Client: The target is an AraC family transcriptional regulator from Comamonadaceae, possibly just one domain of it: MALVEDLSVFLADFGESATLAGAPVRVIFDAPGGQFGGISATQPQVTIATASVPASYLDAVLVIPGRGSFSVSEHLPDGTGMSVLLLAAA

The starting binder is a nanobody, numbered sequentially along its chain: QVQLQESGGGLVQAGGSLRLSCAVSGISDIINSMYWYRQAPGKQRELVAIINSDGTAIYADSAKGRFTISRDNTKNTVYLQMDNLKPEDTAVYYCNAVAGARRYWGQGTQVTVSS

Here is the predicted structure of the unmutated complex.
């Protein structure tokens, strides 16, 4: 059961084009900003359709034009067809 | 351990407003984006709104123009202002965060919109 069509609005209107493991994807990148508890460090992450995440996601390269290249360290699906990828510098 | 506590739900007439709060405690890891979900009776949970760490807000079509997500980093709190409420907005609303490679969910707050 795929919910990707219901979720495409999040990615189409506010997402940015990227490649993940060489394949085109749409992602919502979390830009640096204020943090809860006064923690200032930025940990990159993206929100992406679960269907766009390859089974071999660990250390896959995500390239976002204008922001750089990242490696995927975690894949956290939400059960609705959207996922968060935690990123490290590539 | 991160803990999330929603509040501000209740019974409201159609056309009315509610403000939900999500208080975040136990912060020992970075939390960037925060999320609001809802689950109506007999339906699957759905994503309603996203707020990134820089305050950028993204909404589902059903919420655009009526709901406003915001965050106050000095109070470790995320809000969902819901205006012009409709009976189809009736649901349990949950906040969600990713921290330390885990997802955390609140217990939820009931919103009931009567016609």
């Amino acid at each position: 059961m795929a919910l990707v069509e219901d979720l495409s609005v999040f990615l189409a209107d506010f997402g940015e084009s990227a490649t993940l493991a060489g394949a085109p994807v749409r992602v919502i990148f979390d830009a640096p900003g204020g943090q809860f508890g006064g923690i200032s460090a930025t940990q990159p992450q993206v929100t992406i359709a679960t269907a766009s995440v390859p089974a071999s996601y660990l250390d896959a390269v995500l390239v976002i034009p204008g922001r750089g290249s990242f490696s995927v360290s975690e894949h956290l699906p939400d059960g609705t067809g959207m996922s968060v990828l935690l990123l490290a510098a590539a | 351990q991160v803990q999330l506590q929603e509040s501000g739900g209740g019974l409201v007439q159609a056309g009315g407003s509610l403000r939900l709060s999500c208080a975040v405690s136990g912060i020992s890891d970075i939390i960037n984006s925060m999320y609001w979900y809802r689950q109506a009776p007999g339906k699957q949970r759905e994503l309603v709104a996203i707020i990134n760490s820089d305050g950028t807000a993204i909404y589902a079509d059903s919420a655009k123009g009526r709901f406003t997500i915001s965050r106050d980093n000095t109070k470790n709190t995320v809000y969902l202002q819901m205006d012009n409420l409709k009976p189809e907005d009736t649901a349990v609303y949950y906040c969600n965060a990713v921290a330390g490679a885990r997802r955390y969910w609140g217990q939820g707050t009931q919103v009931t919109v009567s016609s």

Consultant: Every structure and every effect of a mutation here is a computed prediction, not a measurement.

Client: The binder's Arg103, in CDR3, hydrogen-bonds to the backbone of the target's Leu76 and Pro77 and rests against Pro77 and Asp78. With isoleucine in its place, how would the binder fare?

Consultant: Likely on par with the parent, the best design so far, so arginine stays. Isoleucine loses the hydrogen bonds but lies against Leu76 and Asp78, and that nonpolar contact may compensate.

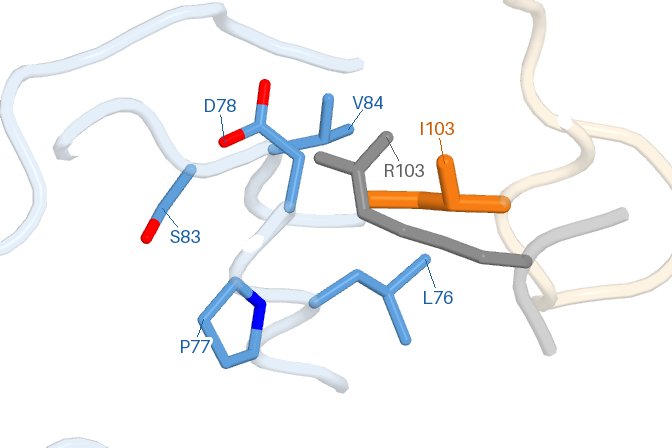
Isoleucine (new, orange) replaces Arg103 (old, gray) beside the target's Leu76, Pro77 and Asp78 (blue). Each close-up shows one of several predicted models, with close polar atoms joined by dashes; the text counts only contacts that most of the models share.

Client: Asn52, in the binder's CDR2, hydrogen-bonds to the target's Phe29 backbone and touches Asp30. Is a mutant with serine there going to bind worse?

Consultant: No, about equally, by prediction, and the parent is unchanged. Serine only grazes Asp30 and lacks the hydrogen bond, which suggests that bond is dispensable.

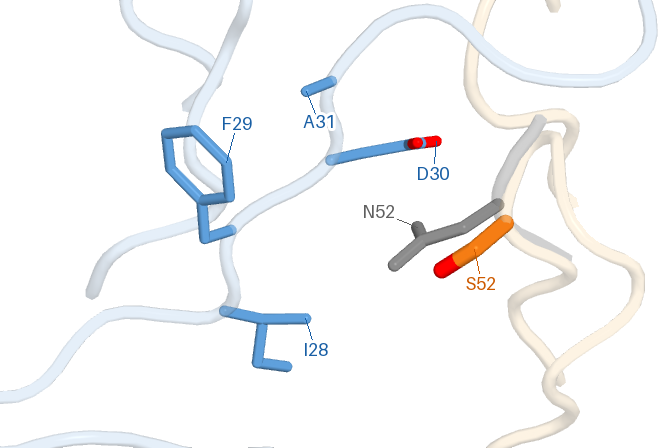
Serine in place of Asn52, near the target's Phe29 and Asp30.

Client: What would you expect from phenylalanine in place of Ile58, a CDR2 residue that lies against the target's Phe10 and Phe14?

Consultant: Expect stronger binding, probably; this mutant becomes the parent. The ring keeps both contacts and reaches the target's Ile28, while the binder's Lys64 now meets Phe14. A larger aromatic side chain seems to cover this hydrophobic patch more fully.

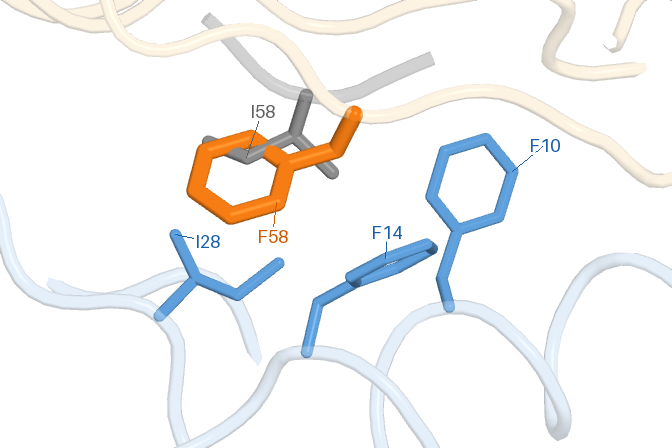
Phenylalanine in place of Ile58, with the target's Phe10, Phe14 and Ile28.

Client: The binder's Asn32, in CDR1, touches the target's Pro32 and Gln45 and hydrogen-bonds to the Gln43 backbone. With glutamate there, would the complex be more or less stable?

Consultant: Much less stable, as predicted, so asparagine stays. The mutant has no reliable binding position from which to read contacts. A longer, negatively charged side chain near the target's Asp30 is a plausible cause.

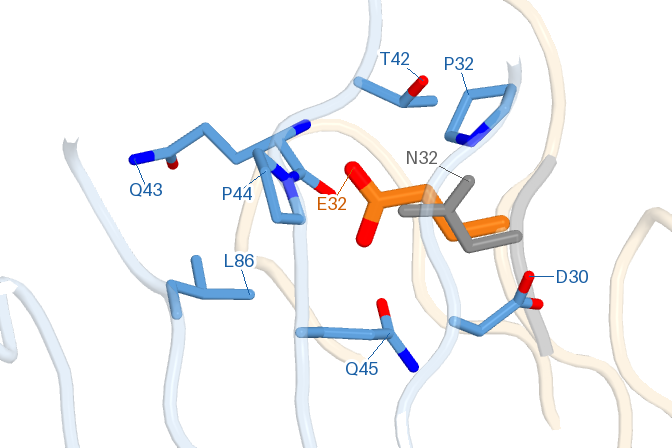
Glutamate in place of Asn32, overlaid on the parent's pose near the target's Asp30, Gln43 and Gln45.

Client: How would methionine in place of Arg103 fare, given arginine's hydrogen bonds to the target's Leu76 and Pro77 backbone?

Consultant: Likely level with the parent, which is retained. Methionine lies along the target's Leu76, Pro77, Asp78 and Val84. Again, nonpolar contact appears to substitute for the hydrogen bonds.

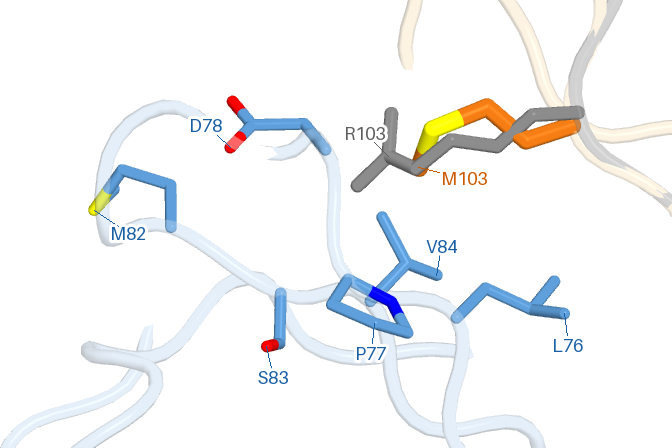
Methionine in place of Arg103, beside the target's Leu76, Pro77, Asp78 and Val84.

Client: Is glycine in place of Asn32, the residue bonded to the target's Gln43 backbone, going to weaken binding?

Consultant: No, predicted binding is about the same, and the parent stands. Glycine just brushes the target's Asp30, Pro32 and Gln45. Having no side chain is tolerated, so glutamate's trouble probably comes from what it adds.

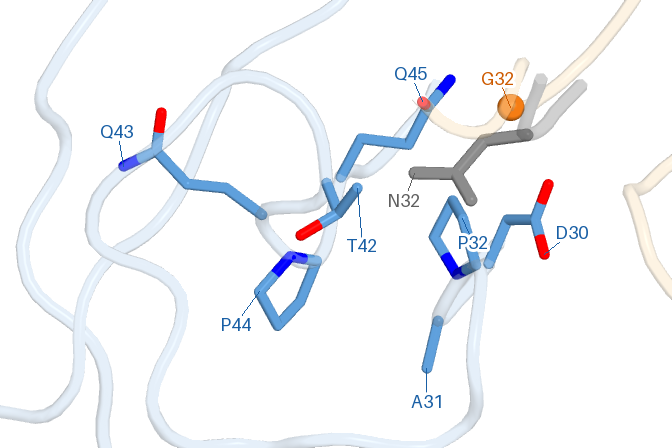
Glycine in place of Asn32, near the target's Asp30, Pro32 and Gln45.

Client: The binder's Tyr59, in CDR2, makes only glancing contact with the target's Phe10 and Phe14. What would you expect from proline there?

Consultant: Expect tighter binding, and this mutant takes over as parent. Proline settles against Phe14, though the binder's Ala60 loses touch with Phe10. Its ring may supply a compact nonpolar surface while stiffening the backbone beside the binder's Phe58.

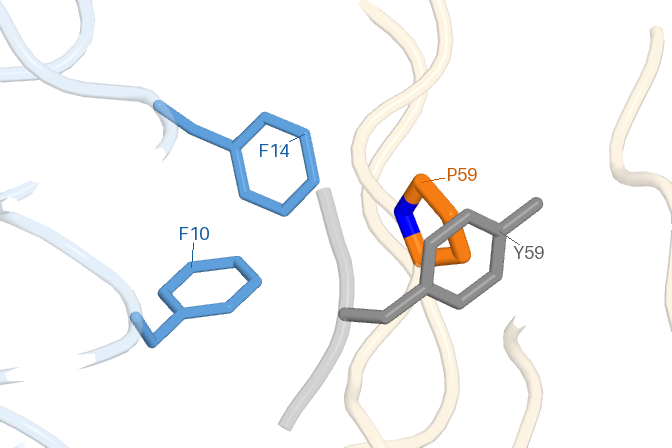
Proline in place of Tyr59, with the target's Phe10 and Phe14.

Client: If leucine went in place of Arg102, a CDR3 residue that scarcely reaches the target's Leu76, would the complex be more or less stable?

Consultant: About equally stable in the prediction, so arginine stays. Leucine hardly reaches Leu76 either, and the position seems too peripheral for the swap to matter.

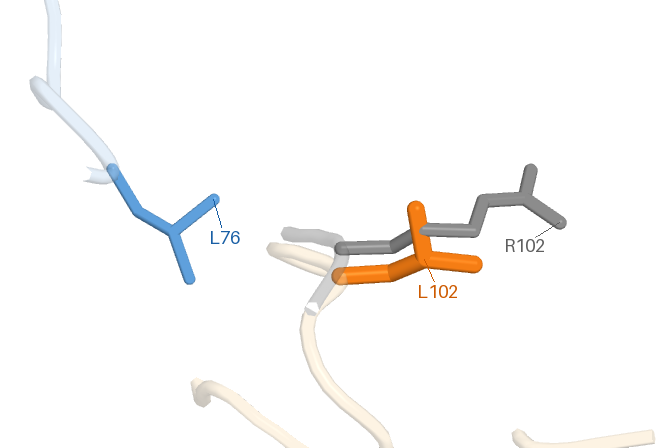
Leucine in place of Arg102, near the target's Leu76.

Client: Arg103 still hydrogen-bonds to the target's Leu76 and Pro77 backbone. How would isoleucine there fare now that the parent carries Phe58 and Pro59?

Consultant: Likely better, and the mutation is carried forward. Isoleucine rests on the target's Leu76, Pro77 and Asp78. The binder's Tyr37 gains a hydrogen bond to the target's Thr80 and its Trp105 meets Asp78, although its Lys64 loses a salt bridge to Asp13. The same mutation was neutral earlier, so its value seems to depend on the rest of the binder; the contacts do not clearly show why.

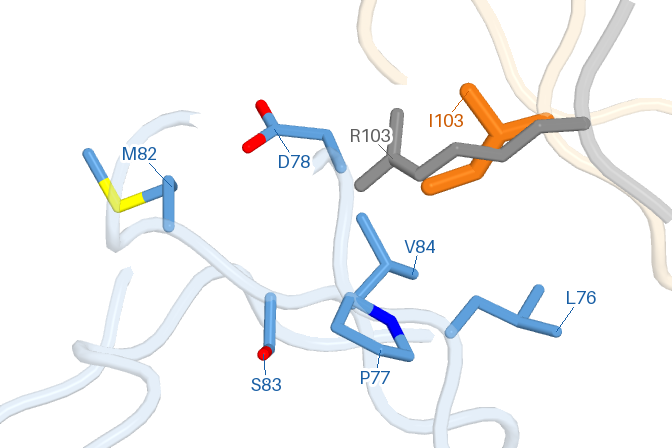
Isoleucine in place of Arg103, against the target's Leu76, Pro77 and Asp78.

Client: Is a mutant with leucine in place of Asn52, which bonds to the target's Phe29 backbone and touches Asp30, going to bind worse?

Consultant: Yes, worse, by prediction, so asparagine stays. Leucine touches Asp30 without the hydrogen bond, and the binder's Tyr37 and Pro59 lose their links to the target's Thr80 and Phe14. Serine gave up that same backbone bond harmlessly, so the likelier problem is nonpolar bulk beside a charged aspartate.

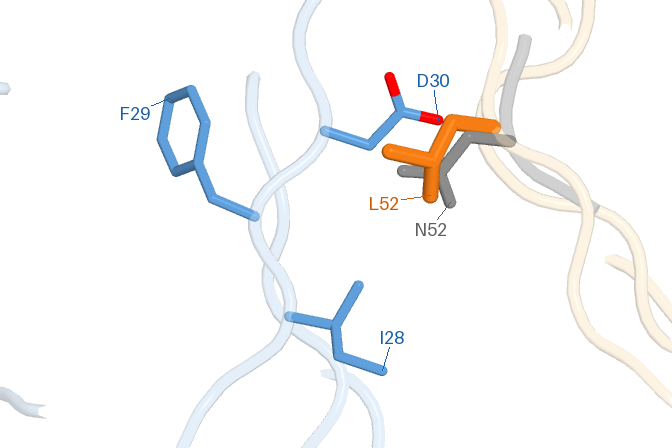
Leucine in place of Asn52, near the target's Phe29 and Asp30.

Client: What would you expect from proline in place of Ala57, a CDR2 residue with no consistent target contact?

Consultant: Expect roughly unchanged binding, and the same parent. Proline makes no lasting contact either, and rigidity here apparently adds nothing.

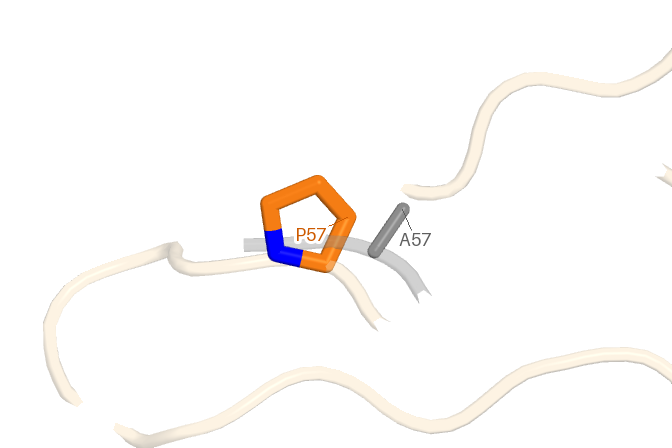
Proline in place of Ala57, with no target residue close enough to draw.

Client: In this parent, Asn32 touches the target's Asp30 and hydrogen-bonds to Gln45 and the Gln43 backbone. Would proline there make the complex more or less stable?

Consultant: About equally stable, as modelled, so it is not adopted. Proline trades the hydrogen bonds for close contact with the target's Asp30, Pro32, Thr42 and Gln45. Together with glycine, it suggests that small, uncharged residues fit here.

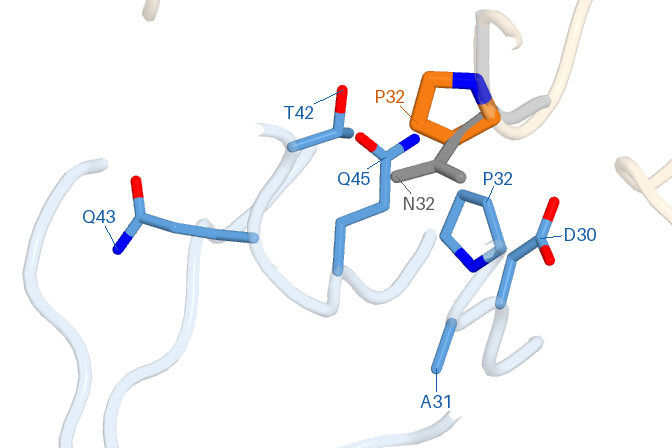
Proline in place of Asn32, among the target's Asp30, Pro32, Thr42 and Gln45.

Client: The binder's Ala101, in CDR3, rests against the target's Glu74. How would glutamate there fare?

Consultant: Likely on par with the parent, which keeps alanine. Glutamate brings a like charge close to Glu74 but also touches the target's Leu86, and the two effects may cancel.

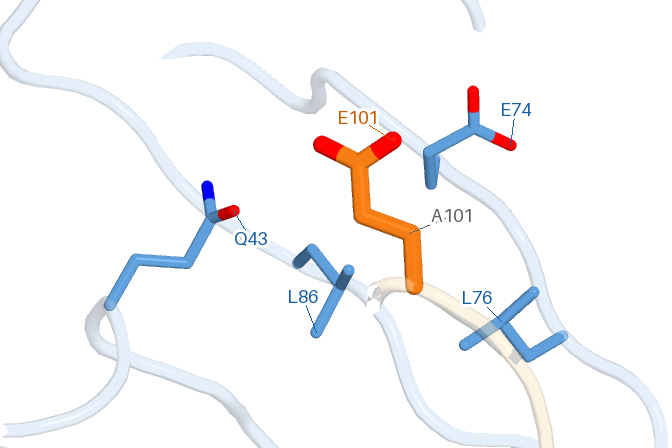
Glutamate in place of Ala101, near the target's Glu74 and Leu86.

Client: Ile50, in the binder's CDR2, sits against the target's Phe10. Is a mutant with threonine there going to bind worse?

Consultant: Yes, far worse in the prediction, so isoleucine stays. No dependable arrangement of the complex emerges. Threonine is smaller and carries a hydroxyl, so it presumably covers the hydrophobic Phe10 ring poorly.

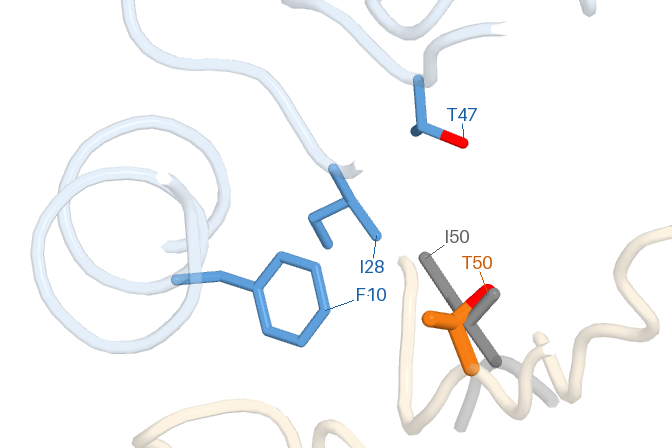
Threonine in place of Ile50, with the target's Phe10, Ile28 and Thr47.

Client: What would you expect from threonine in place of Pro59, which leans on the target's Phe14?

Consultant: Expect much weaker binding, so proline is kept. Threonine only skims the target's Phe10 and Phe14, and the binder's Asp61 ends up near the like-charged Asp13 of the target. Tyrosine also barely reached these rings, so proline's shape and backbone restraint probably matter.

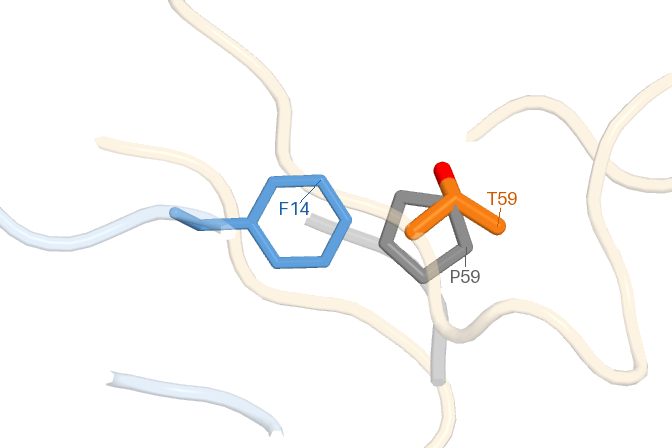
Threonine in place of Pro59, beside the target's Phe14.

Client: The binder's Tyr35, in CDR1, hydrogen-bonds to the target's Thr47. With tryptophan there, would the complex be more or less stable?

Consultant: Less stable, as predicted, so tyrosine stays. Tryptophan touches the target's Thr47, Met82 and Val84 but loses the hydrogen bond. The binder's Asn32 and Ser33 also lose hydrogen bonds, to the target's Gln43 and Asp30 respectively, so the larger ring may be displacing CDR1.

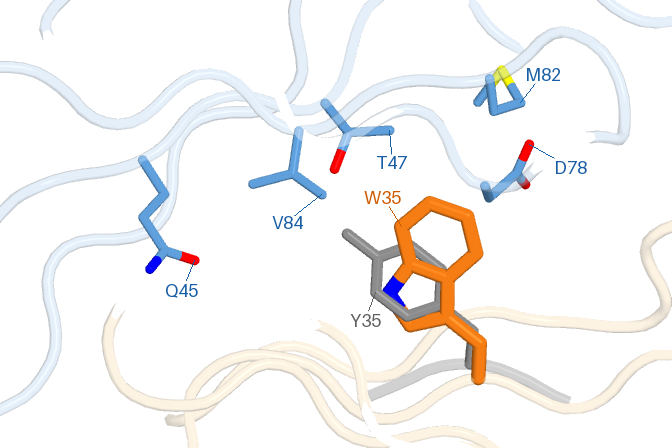
Tryptophan in place of Tyr35, near the target's Thr47, Met82 and Val84.

Client: Which design comes out best overall?

Consultant: The one carrying Phe58, Pro59 and Ile103, which has a confidently modelled interface and is predicted to bind far better than the start: QVQLQESGGGLVQAGGSLRLSCAVSGISDIINSMYWYRQAPGKQRELVAIINSDGTAFPADSAKGRFTISRDNTKNTVYLQMDNLKPEDTAVYYCNAVAGARIYWGQGTQVTVSS

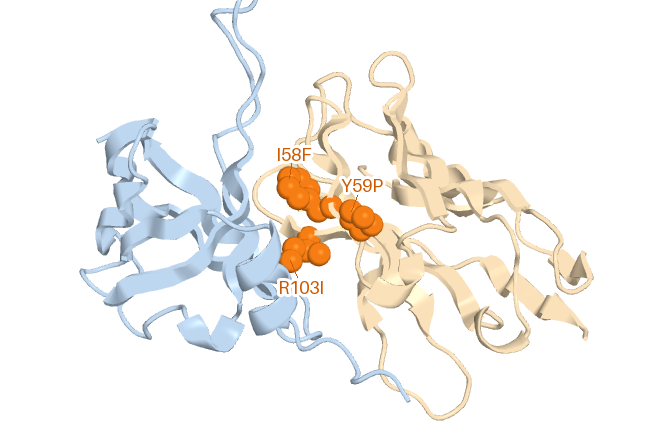
The final complex, with the target pale blue, the binder pale orange and the side chains that differ from the start as orange spheres.

Client: What does this target want from a binder?

Consultant: The predictions favor hydrophobic cover for its Phe10, Phe14 and Ile28, with isoleucine at binder position 50, an aromatic ring at 58 and proline at 59. Threonine at 50 or 59 is strongly disfavored.

Around the target's Asp30, Gln45 and Thr47, they favor a close, largely polar fit. The binder's Ser33 and Ser53 hydrogen-bond to Asp30, though neither is varied here, and its Tyr35 bonds to Thr47. Position 32 accepts small, uncharged residues and 52 small polar ones. Avoid glutamate at 32, leucine at 52 and tryptophan at 35.

Along the target's Leu76 to Thr80, they favor isoleucine at binder position 103, at least alongside Phe58 and Pro59, with the framework's Tyr37 and Trp105 meeting Asp78 and Thr80. The substitutions at 57, 101 and 102 make little predicted difference.